The target is an addiction module toxin of the RelE/StbE family, from Balneolales.

Target sequence: MRIVWSPTSQRKINEIVDYISKDNVNAALALVEEFEKRVQHLKKHPRSGQMVPALNDEMVRQLVVQSNYLIIYEINKDHIDILTIRHARQDKEESEIKPE

Starting nanobody, numbered sequentially along its chain: AVQLQASGGGFVQPGGSLRLSCAASGFTDDKYQMGWFRQAPGKEREFVSYILTFLDLTYYADSVKGRFTISRDNSKNTVYLQMNSLRAEDTATYYCAKKRRGGDFDNPADYPYWGQGTQVTVSS

Backbone model:
């Protein structure tokens, strides 16, 4: 089963990388490595993420990464679509706790 | 066994260009953390460029920014270093290396796999 990263998910990762890299490039890269690792696990365990609570669709699921990020994905017949990445408590432009 | 094959070195005049290649084999998983380093005689090995091939995220040493470009081919088994506007101070043996997960992209100690070097000589 193959993984397809949507344009939206790629843009979100780049935004996260840009934000963290202003402070610590290696921390940004380590987070991207973790995103990739968690998503590769889905090839063998596509239902390992939890269902998204607000959706009535068992095929749309989320992974929690470093307690700060949610990877939203959809299970299809022959592939998994990585739809987007969200901050678990902070959508954007908040001045509260920063990732990492 | 994991093997890296660096090639494409040569002699070039200042202002010239070269393209280095690093072919990777023996990897059964993703090949997504590759770096170029260089070493001039009597000097320590220094970081040149890095690519995380998963999303093509790239980083460069300050001395080469704007002149060098790291990239990969569609087969994802070869990484390139396009070197433009070459200067005498770019003369060195260039090495490609594969980084382990974690660690620092510019630290040679975090690269367990190294290719043999290829010589780049920039002179009049």
């Amino acid at each position: 089963m193959r993984i397809v990263w949507s344009p939206t998910s790629q843009r979100k990762i780049n935004e996260i990388v840009d934000y963290i890299s202003k402070d610590n490039v290696n921390a940004a890269l380590a987070l991207v490595e973790e995103f990739e690792k968690r998503v590769q696990h889905l090839k063998k365990h596509p239902r390992s993420g939890q269902m998204v609570p607000a959706l009535n669709d068992e095929m749309v699921r989320q992974l929690v990464v470093q307690s700060n990020y949610l990877i939203i994905y959809e299970i299809n017949k022959d592939h998994i679509d990585i739809l987007t990445i969200r901050h678990a408590r902070q959508d954007k432009e908040e001045s509260e706790i920063k990732p990492e | 066994a994991v093997q890296l094959q660096a090639s494409g070195g040569g002699f070039v005049q200042p202002g010239g260009s070269l393209r280095l290649s690093c072919a990777a084999s023996g990897f059964t998983d993703d090949k997504y953390q590759m770096g170029w380093f260089r070493q001039a005689p009597g000097k320590e090995r220094e970081f040149v460029s890095y690519i995380l091939t998963f999303l093509d995220l790239t980083y460069y040493a300050d001395s080469v920014k704007g002149r060098f470009t790291i990239s990969r081919d569609n087969s994802k088994n070869t990484v390139y270093l396009q070197m433009n506007s070459l200067r005498a101070e770019d003369t060195a043996t260039y090495y490609c290396a594969k980084k382990r997960r974690g660690g620092d992209f510019d630290n040679p100690a975090d690269y367990p796999y190294w290719g043999q070097g290829t010589q780049v000589t920039v002179s009049s």

All structures and binding outcomes here are predictions from a modelled interface, not measurements.

## Step 1: D30→F

Comment on whether D30→F, in the binder's CDR1, favours or disfavours binding to the target.

Result: It is predicted to disfavour binding strongly. In the starting design, D30 lies near the like-charged E36 of the target. Phenylalanine removes that repulsion, but the variant cannot be placed reliably on the target, so there are no new contacts to explain the loss. The starting design remains the parent, the best design so far, on which each substitution is made.

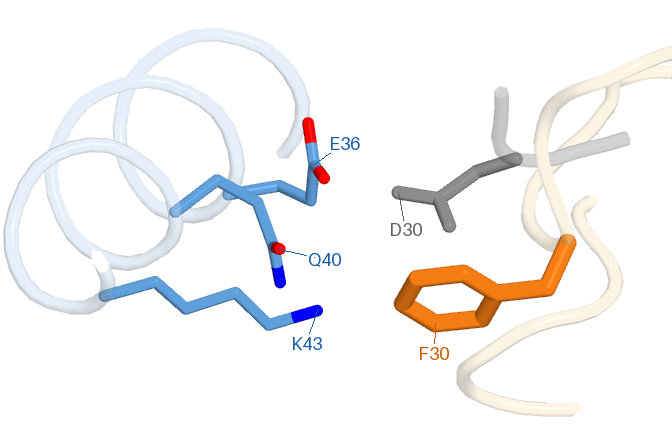
D30→F near target E36, Q40 and K43, with the old side chain in gray, the new one in orange and the target's residues in blue. The close-ups each come from a single predicted structure, whose polar contacts are dashed; the text goes by what most predictions agree on, which may be fewer bonds.

## Step 2: R101→I

Is R101→I, in CDR3, deleterious to binding of the target?

Result: Yes, it is predicted to be highly deleterious. R101 hydrogen-bonds to the backbone of target E33 and forms a salt bridge with target E36. An isoleucine side chain can do neither, which plausibly explains the loss, although the variant's binding mode is uncertain. R101 stays.

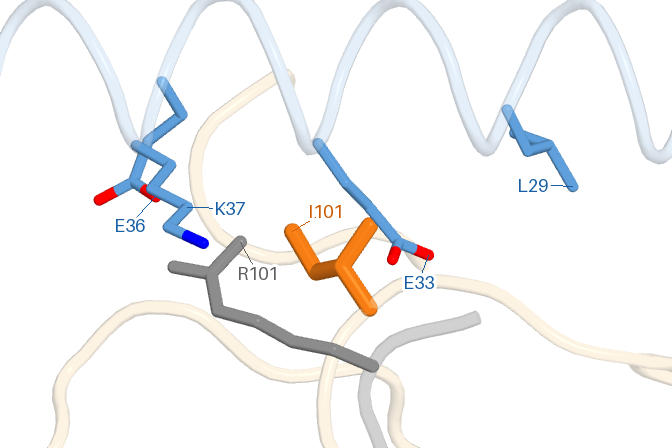
R101→I, with the variant laid onto the parent's pose beside target L29, E33, E36 and K37.

## Step 3: F54→Y

Does the CDR2 variant F54→Y bind the target more tightly or more loosely than the parent does?

Result: Far more loosely, by prediction. F54 rests against target W5, V32 and E36. Tyrosine adds a hydroxyl that may be costly to bury among these largely nonpolar contacts, but the variant yields no dependable complex in which to check this. F54 stays.

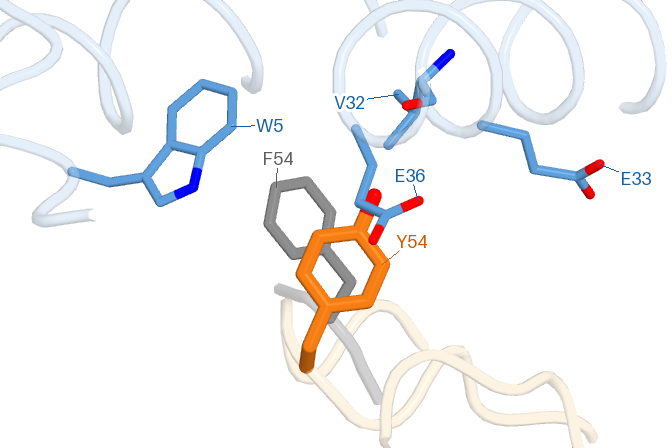
F54→Y, superimposed on the parent's pose beside target W5, V32, E33 and E36.

## Step 4: T58→I

Is binding to the target preserved, improved, or reduced following T58→I in CDR2?

Result: Predicted binding is improved. Neither threonine nor isoleucine makes a lasting contact with the target here, so the contacts do not explain the gain. An indirect effect on the neighbouring binder residues L57 and Y59, which do touch the target, is possible. T58→I is carried forward.

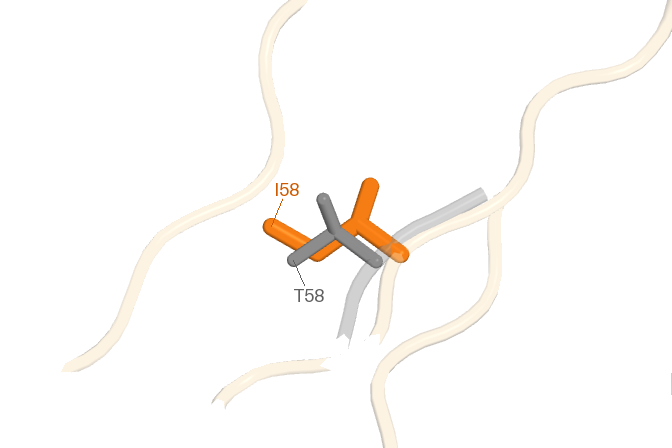
T58→I, with no target residue near enough to be drawn.

## Step 5: L52→Y

What is the binding outcome of L52→Y in CDR2?

Result: Improved binding is predicted. L52 leans on target V32. Tyrosine keeps that contact, extends to target E33 and hydrogen-bonds to target E36, while binder R101 also settles against that E33. The longer side chain probably suits this part of the helix because it offers a ring to the nonpolar surface and a hydroxyl to the nearby carboxylate. The parent now carries L52→Y + T58→I.

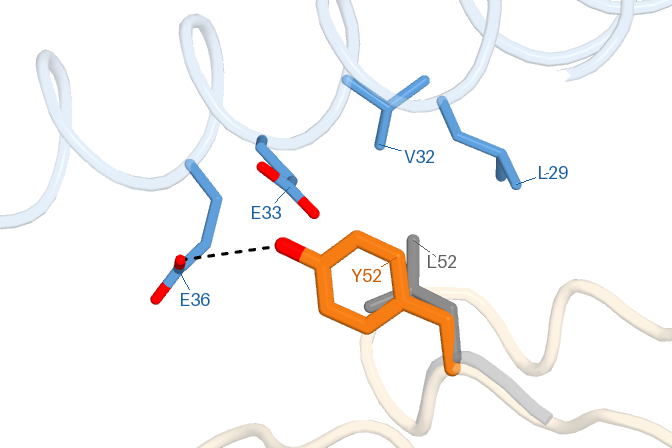
L52→Y beside target L29, V32, E33 and E36.

## Step 6: D30→F on the current parent

Does D30→F improve binding in this background, or is it a liability?

Result: It is a predicted liability. In the current parent, D30 forms a salt bridge with target K43, whereas phenylalanine only grazes target Q40. Trading a charge pair for a poorly buried ring is a likely cost. D30 is kept, although it looked unfavourable in the starting model.

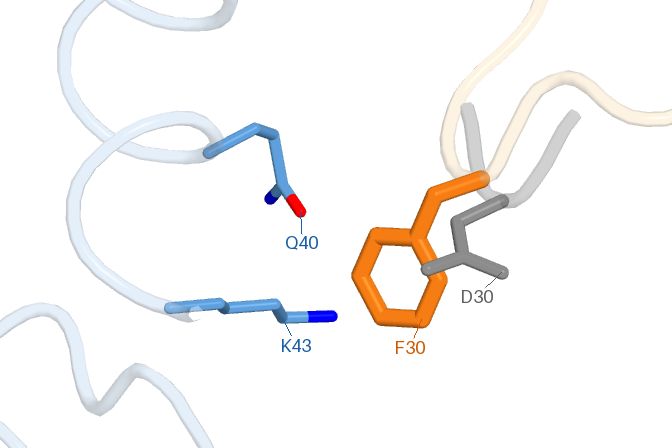
D30→F beside target Q40 and K43.

## Step 7: F105→L

Comment on whether F105→L, in CDR3, favours or disfavours binding.

Result: It disfavours binding in the model. F105 covers target V25, N26 and L29, and its backbone hydrogen-bonds to N26. Leucine keeps all of this except the packing against N26. Elsewhere, binder Y52 gains contact with target L29, but binder K31, L55 and Y59 lose touch with target E36, Q10 and L29, respectively. The smaller side chain may seat the binder differently. F105 stays.

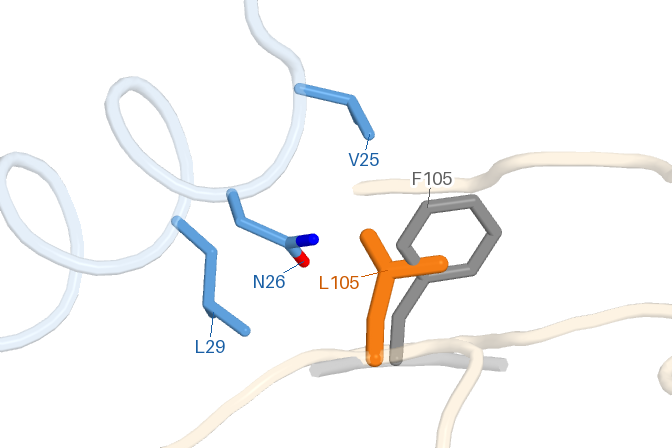
F105→L beside target V25, N26 and L29.

## Step 8: Q33→E

Is Q33→E, in the binder's CDR1, deleterious to binding?

Result: No, it is predicted to be about neutral. Binder Q33 hydrogen-bonds to target E33. The new glutamate still touches that residue but brings a like charge close to it, and the hydrogen bond from binder Y52 to target E36 disappears. These contacts look worse and do not explain the neutral outcome. The parent keeps Q33.

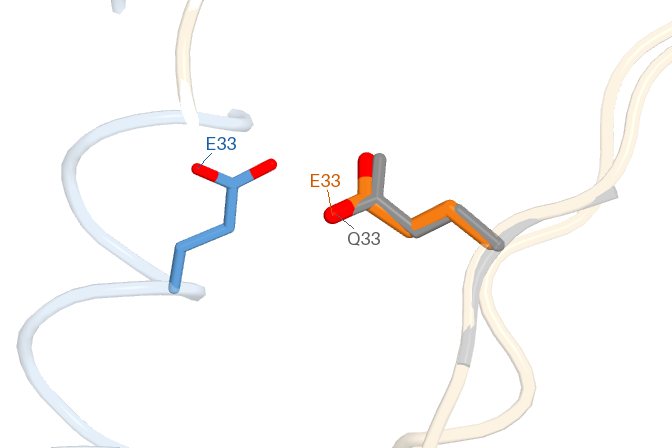
The binder's Q33→E beside the target's E33.

## Step 9: Q33→Y

Does the Q33→Y variant bind more tightly or more loosely than the parent?

Result: It is expected to bind much more loosely. Like glutamine, tyrosine hydrogen-bonds to target E33, and it also presses against target L29 and E33. However, binder K31 and L57 lose contact with target E36 and L29, respectively, and binder Y59 loses its hydrogen bond to target S21. The bulky ring may gain its own contacts by displacing others. Q33 stays.

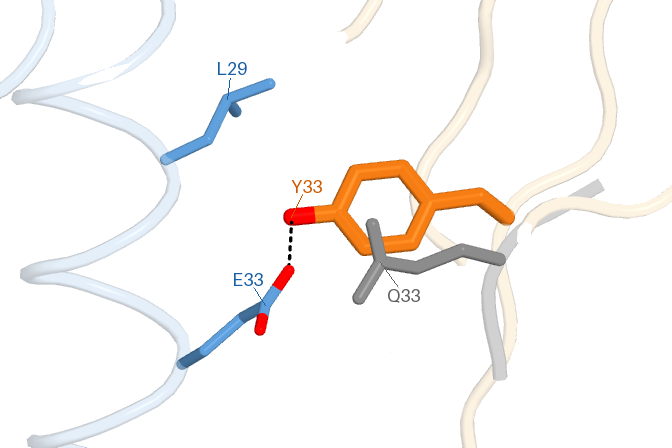
The binder's Q33→Y beside target L29 and E33.

## Step 10: D104→Y

Is binding preserved, improved, or reduced following D104→Y in CDR3?

Result: Computed binding is greatly reduced. D104 both touches target N26 and hydrogen-bonds to it, while tyrosine keeps the contact without the bond. A short carboxylate is a good acceptor for an asparagine amide, and a long aromatic side chain probably cannot reproduce that geometry. D104 is retained.

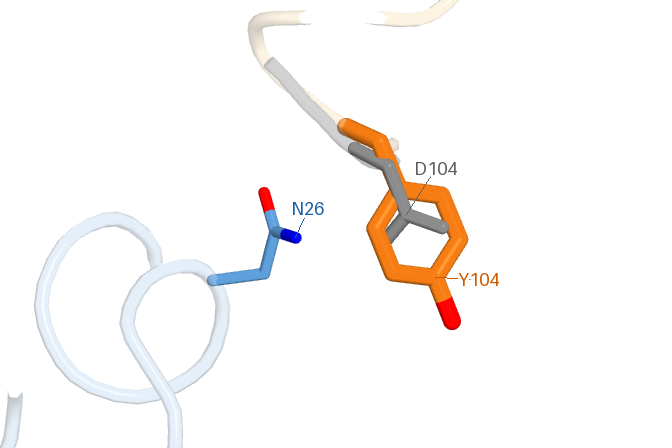
D104→Y beside target N26.

## Step 11: K99→R

How would you characterise the binding outcome of K99→R in CDR3?

Result: Impaired binding is predicted. Both lysine and arginine form a salt bridge with target E33. With arginine, binder R101 gains contact with target K37, and binder Y52 loses its hydrogen bond to target E36. That bond also vanishes in step 8 without evident cost, so it is an incomplete explanation. The broader guanidinium group may simply fit less well. K99 stays.

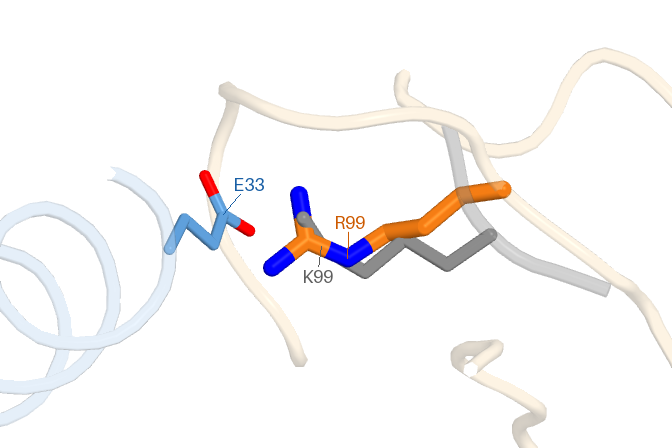
K99→R beside target E33.

## Step 12: F105→H

Does F105→H improve binding, or is it a liability?

Result: Neither; modelled binding is about the same. Histidine keeps phenylalanine's contacts with target V25 and L29 and the backbone hydrogen bond to target N26, and it replaces the packing against N26 with a further hydrogen bond. Compared with leucine, this suggests that a flat ring engaging N26 serves well even when it is polar. With no gain, the parent keeps F105.

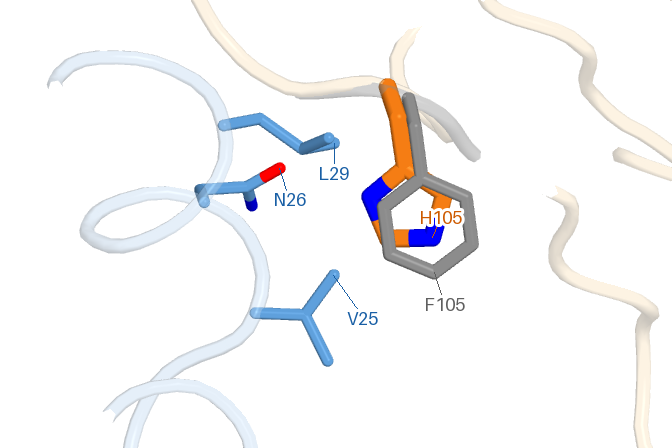
F105→H beside target V25, N26 and L29.

## Step 13: F105→I

Comment on whether F105→I favours or disfavours binding.

Result: It is computed to disfavour binding. The backbone hydrogen bond to target N26 survives, but the packing against target V25, N26 and L29 is gone, as is the bond from binder Y52 to target E36. Isoleucine branches close to the backbone and probably cannot spread over this surface as a ring does, so hydrophobicity alone seems insufficient. F105 stays.

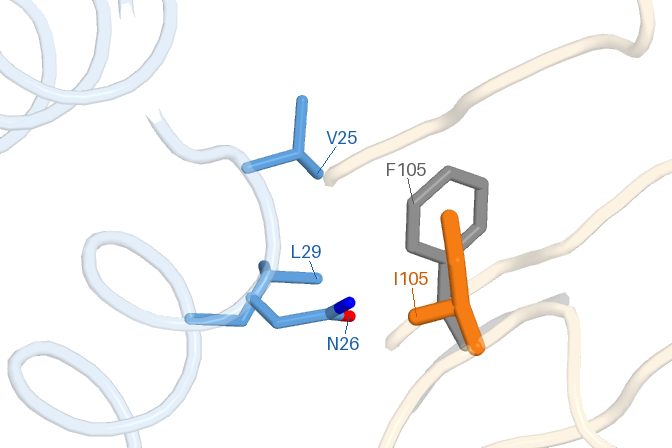
F105→I beside target V25, N26 and L29.

## Step 14: F54→W

Is F54→W, in CDR2, deleterious to binding?

Result: Yes, severely so in the prediction. In this parent, F54 nestles among target W5, I13, V32 and E36. Tryptophan touches all of these and adds target F35, so lost contacts do not explain the result. Since tyrosine also fares badly here, the site may have little tolerance for a ring larger or more polar than phenylalanine's. F54 is kept.

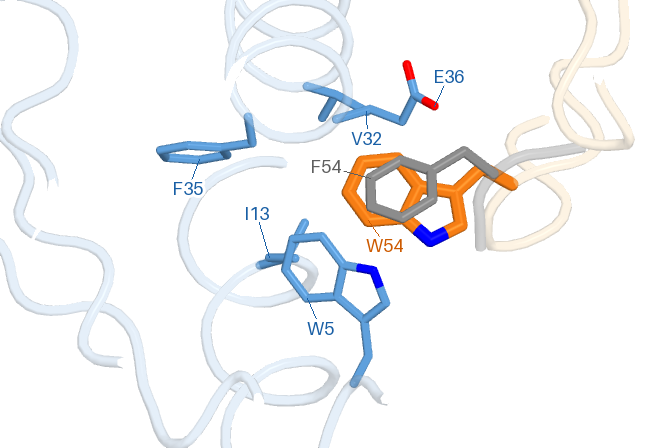
F54→W among target W5, I13, V32, F35 and E36.

## Step 15: K31→S

Does the CDR1 variant K31→S bind more tightly or more loosely than the parent?

Result: More tightly, by prediction. K31 lies against target E36 but forms no salt bridge, despite their opposite charges. Serine hydrogen-bonds to that glutamate instead. The gain may come from the new bond, from removing a long, flexible side chain whose charge is unpaired, or from both. K31→S joins L52→Y + T58→I in the parent.

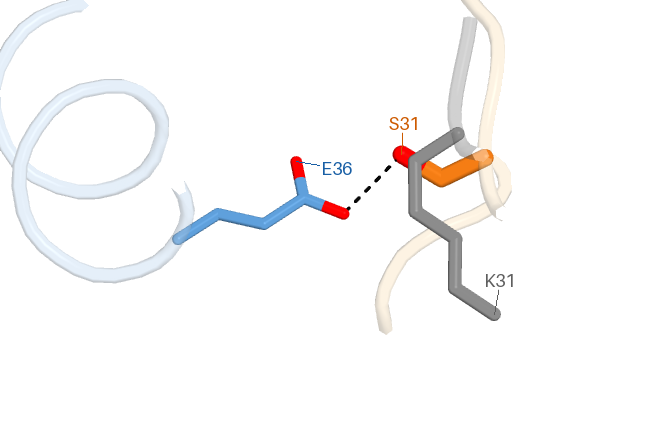
K31→S beside target E36.

## Step 16: F105→N

Is binding preserved, improved, or reduced following F105→N?

Result: Predicted binding is sharply reduced. Asparagine retains the backbone hydrogen bond to target N26 and the contact with target L29, but no longer packs against V25 or N26. Binder Y52 and Y59 gain packing with target E36 and S21, respectively, while binder F54 and L55 lose it with target I13 and Q10. A small polar side chain probably covers too little of this patch, with effects that reach CDR2. F105 stays.

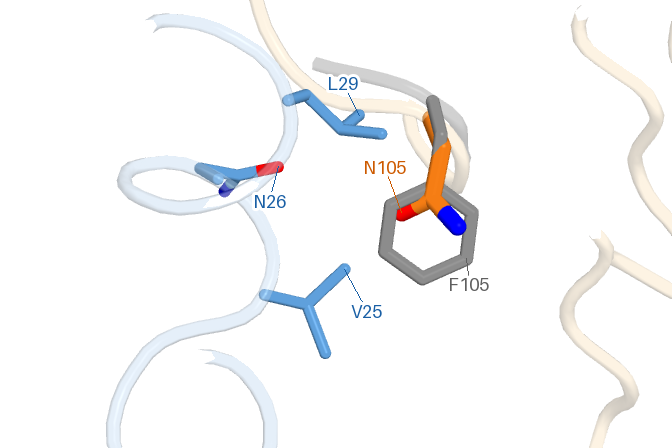
F105→N beside target V25, N26 and L29.

## Step 17: K99→L

What is the binding outcome of K99→L?

Result: Greatly impaired binding is predicted. The lysine's salt bridge with target E33 is lost, and leucine finds no consistent contact in its place. Binder D104 also loses its hydrogen bond to target N26. Together with the milder loss for arginine, this suggests that the position needs a positive charge and prefers lysine's shape. K99 is retained.

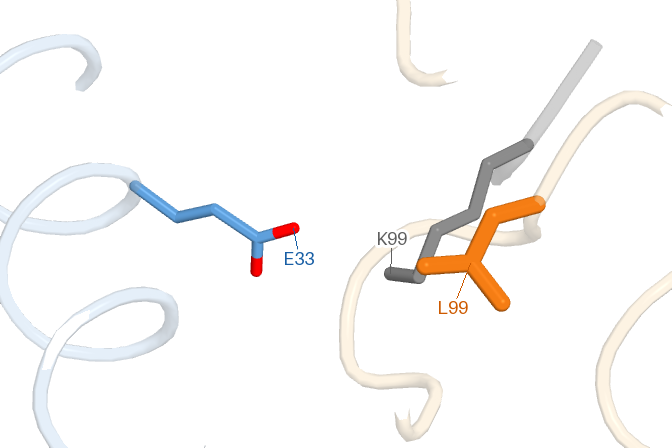
K99→L beside target E33.

## Step 18: S31→Y

Does S31→Y improve binding, or is it a liability?

Result: Neither; it is roughly neutral in the model. Tyrosine gives up serine's hydrogen bond to target E36 and rests against that residue instead. The bond therefore seems dispensable: either the ring compensates for it, or the gain in step 15 comes mainly from removing lysine. The parent keeps S31.

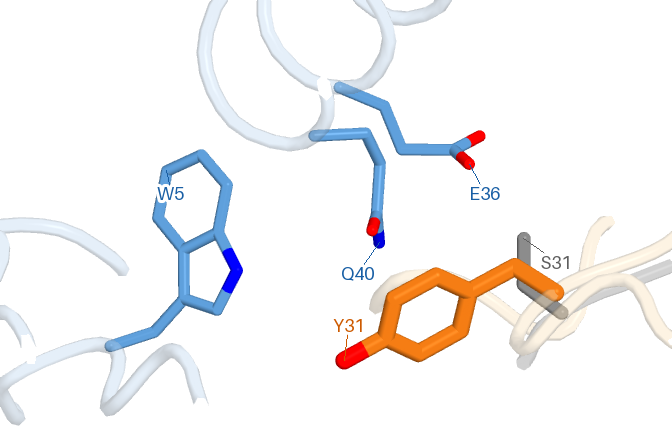
S31→Y beside target W5, E36 and Q40.

## Step 19: L55→R

Comment on whether L55→R, in CDR2, favours or disfavours binding.

Result: It is predicted to do neither. L55 touches target Q10 and I13. Arginine keeps these contacts and adds a hydrogen bond to Q10, while binder F54 loses contact with target I13. Arginine's aliphatic stem probably stands in for leucine, and the gain and loss may offset each other. L55 stays.

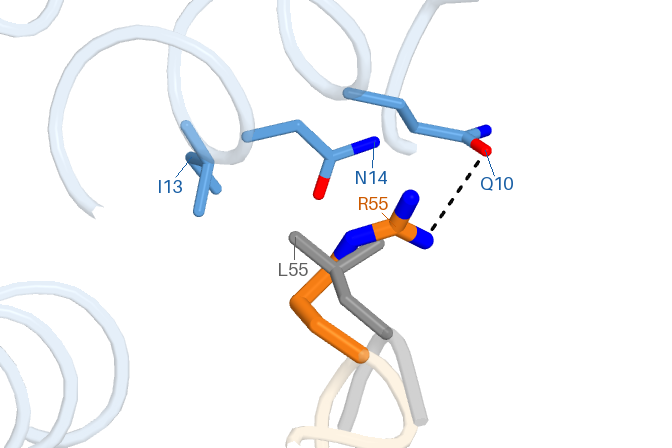
L55→R beside target Q10, I13 and N14.

## The final design

The best design overall carries K31→S + L52→Y + T58→I. It is predicted to bind far better than the starting nanobody, and its interface is modelled with confidence.

Final sequence: AVQLQASGGGFVQPGGSLRLSCAASGFTDDSYQMGWFRQAPGKEREFVSYIYTFLDLIYYADSVKGRFTISRDNSKNTVYLQMNSLRAEDTATYYCAKKRRGGDFDNPADYPYWGQGTQVTVSS

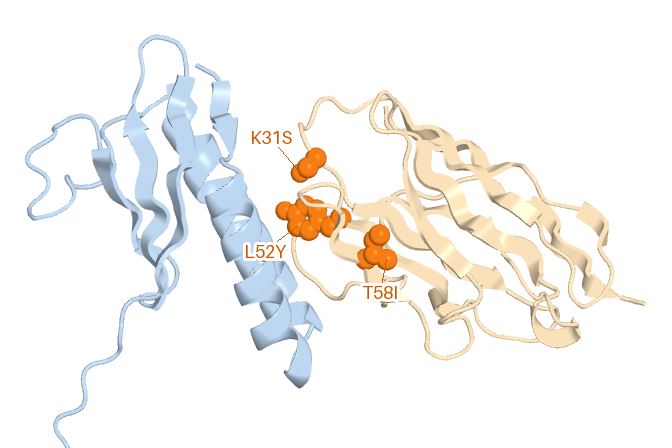
The whole final complex, with the target in pale blue, the binder in pale orange and the side chains that differ from the start as orange spheres.

## What this target wants from a binder

The predictions favour a binder that covers the target's nonpolar helical surface at V25, L29 and V32 while supplying polar partners for target N26, E33 and E36.

For packing, they favour phenylalanine at binder position 54, against target W5, I13 and V32, and a flat ring, phenylalanine or histidine, at 105, over target V25 and L29. Tyrosine is preferred to leucine at 52, where it combines packing with a hydrogen bond to target E36. Isoleucine is preferred to threonine at 58, though it has no lasting target contact. Binder Y50, L57 and Y59 also line the helix, but alternatives there are untested.

For polar contacts, they favour keeping binder K99 and R101 against target E33, D104 against target N26, and D30 against target K43. Other binder positions allow more choice: serine or tyrosine rather than lysine at 31, glutamine or glutamate at 33, and leucine or arginine at 55.

The predictions argue against tyrosine or tryptophan at 54, against leucine, isoleucine or asparagine at 105, and against the bulky rings tried at 30, 33 and 104. They also disfavour aliphatic replacements for the positive charges at 99 and 101, and even arginine at 99. An added contact is not enough to raise predicted affinity, so each substitution is best judged by its fit with the whole interface.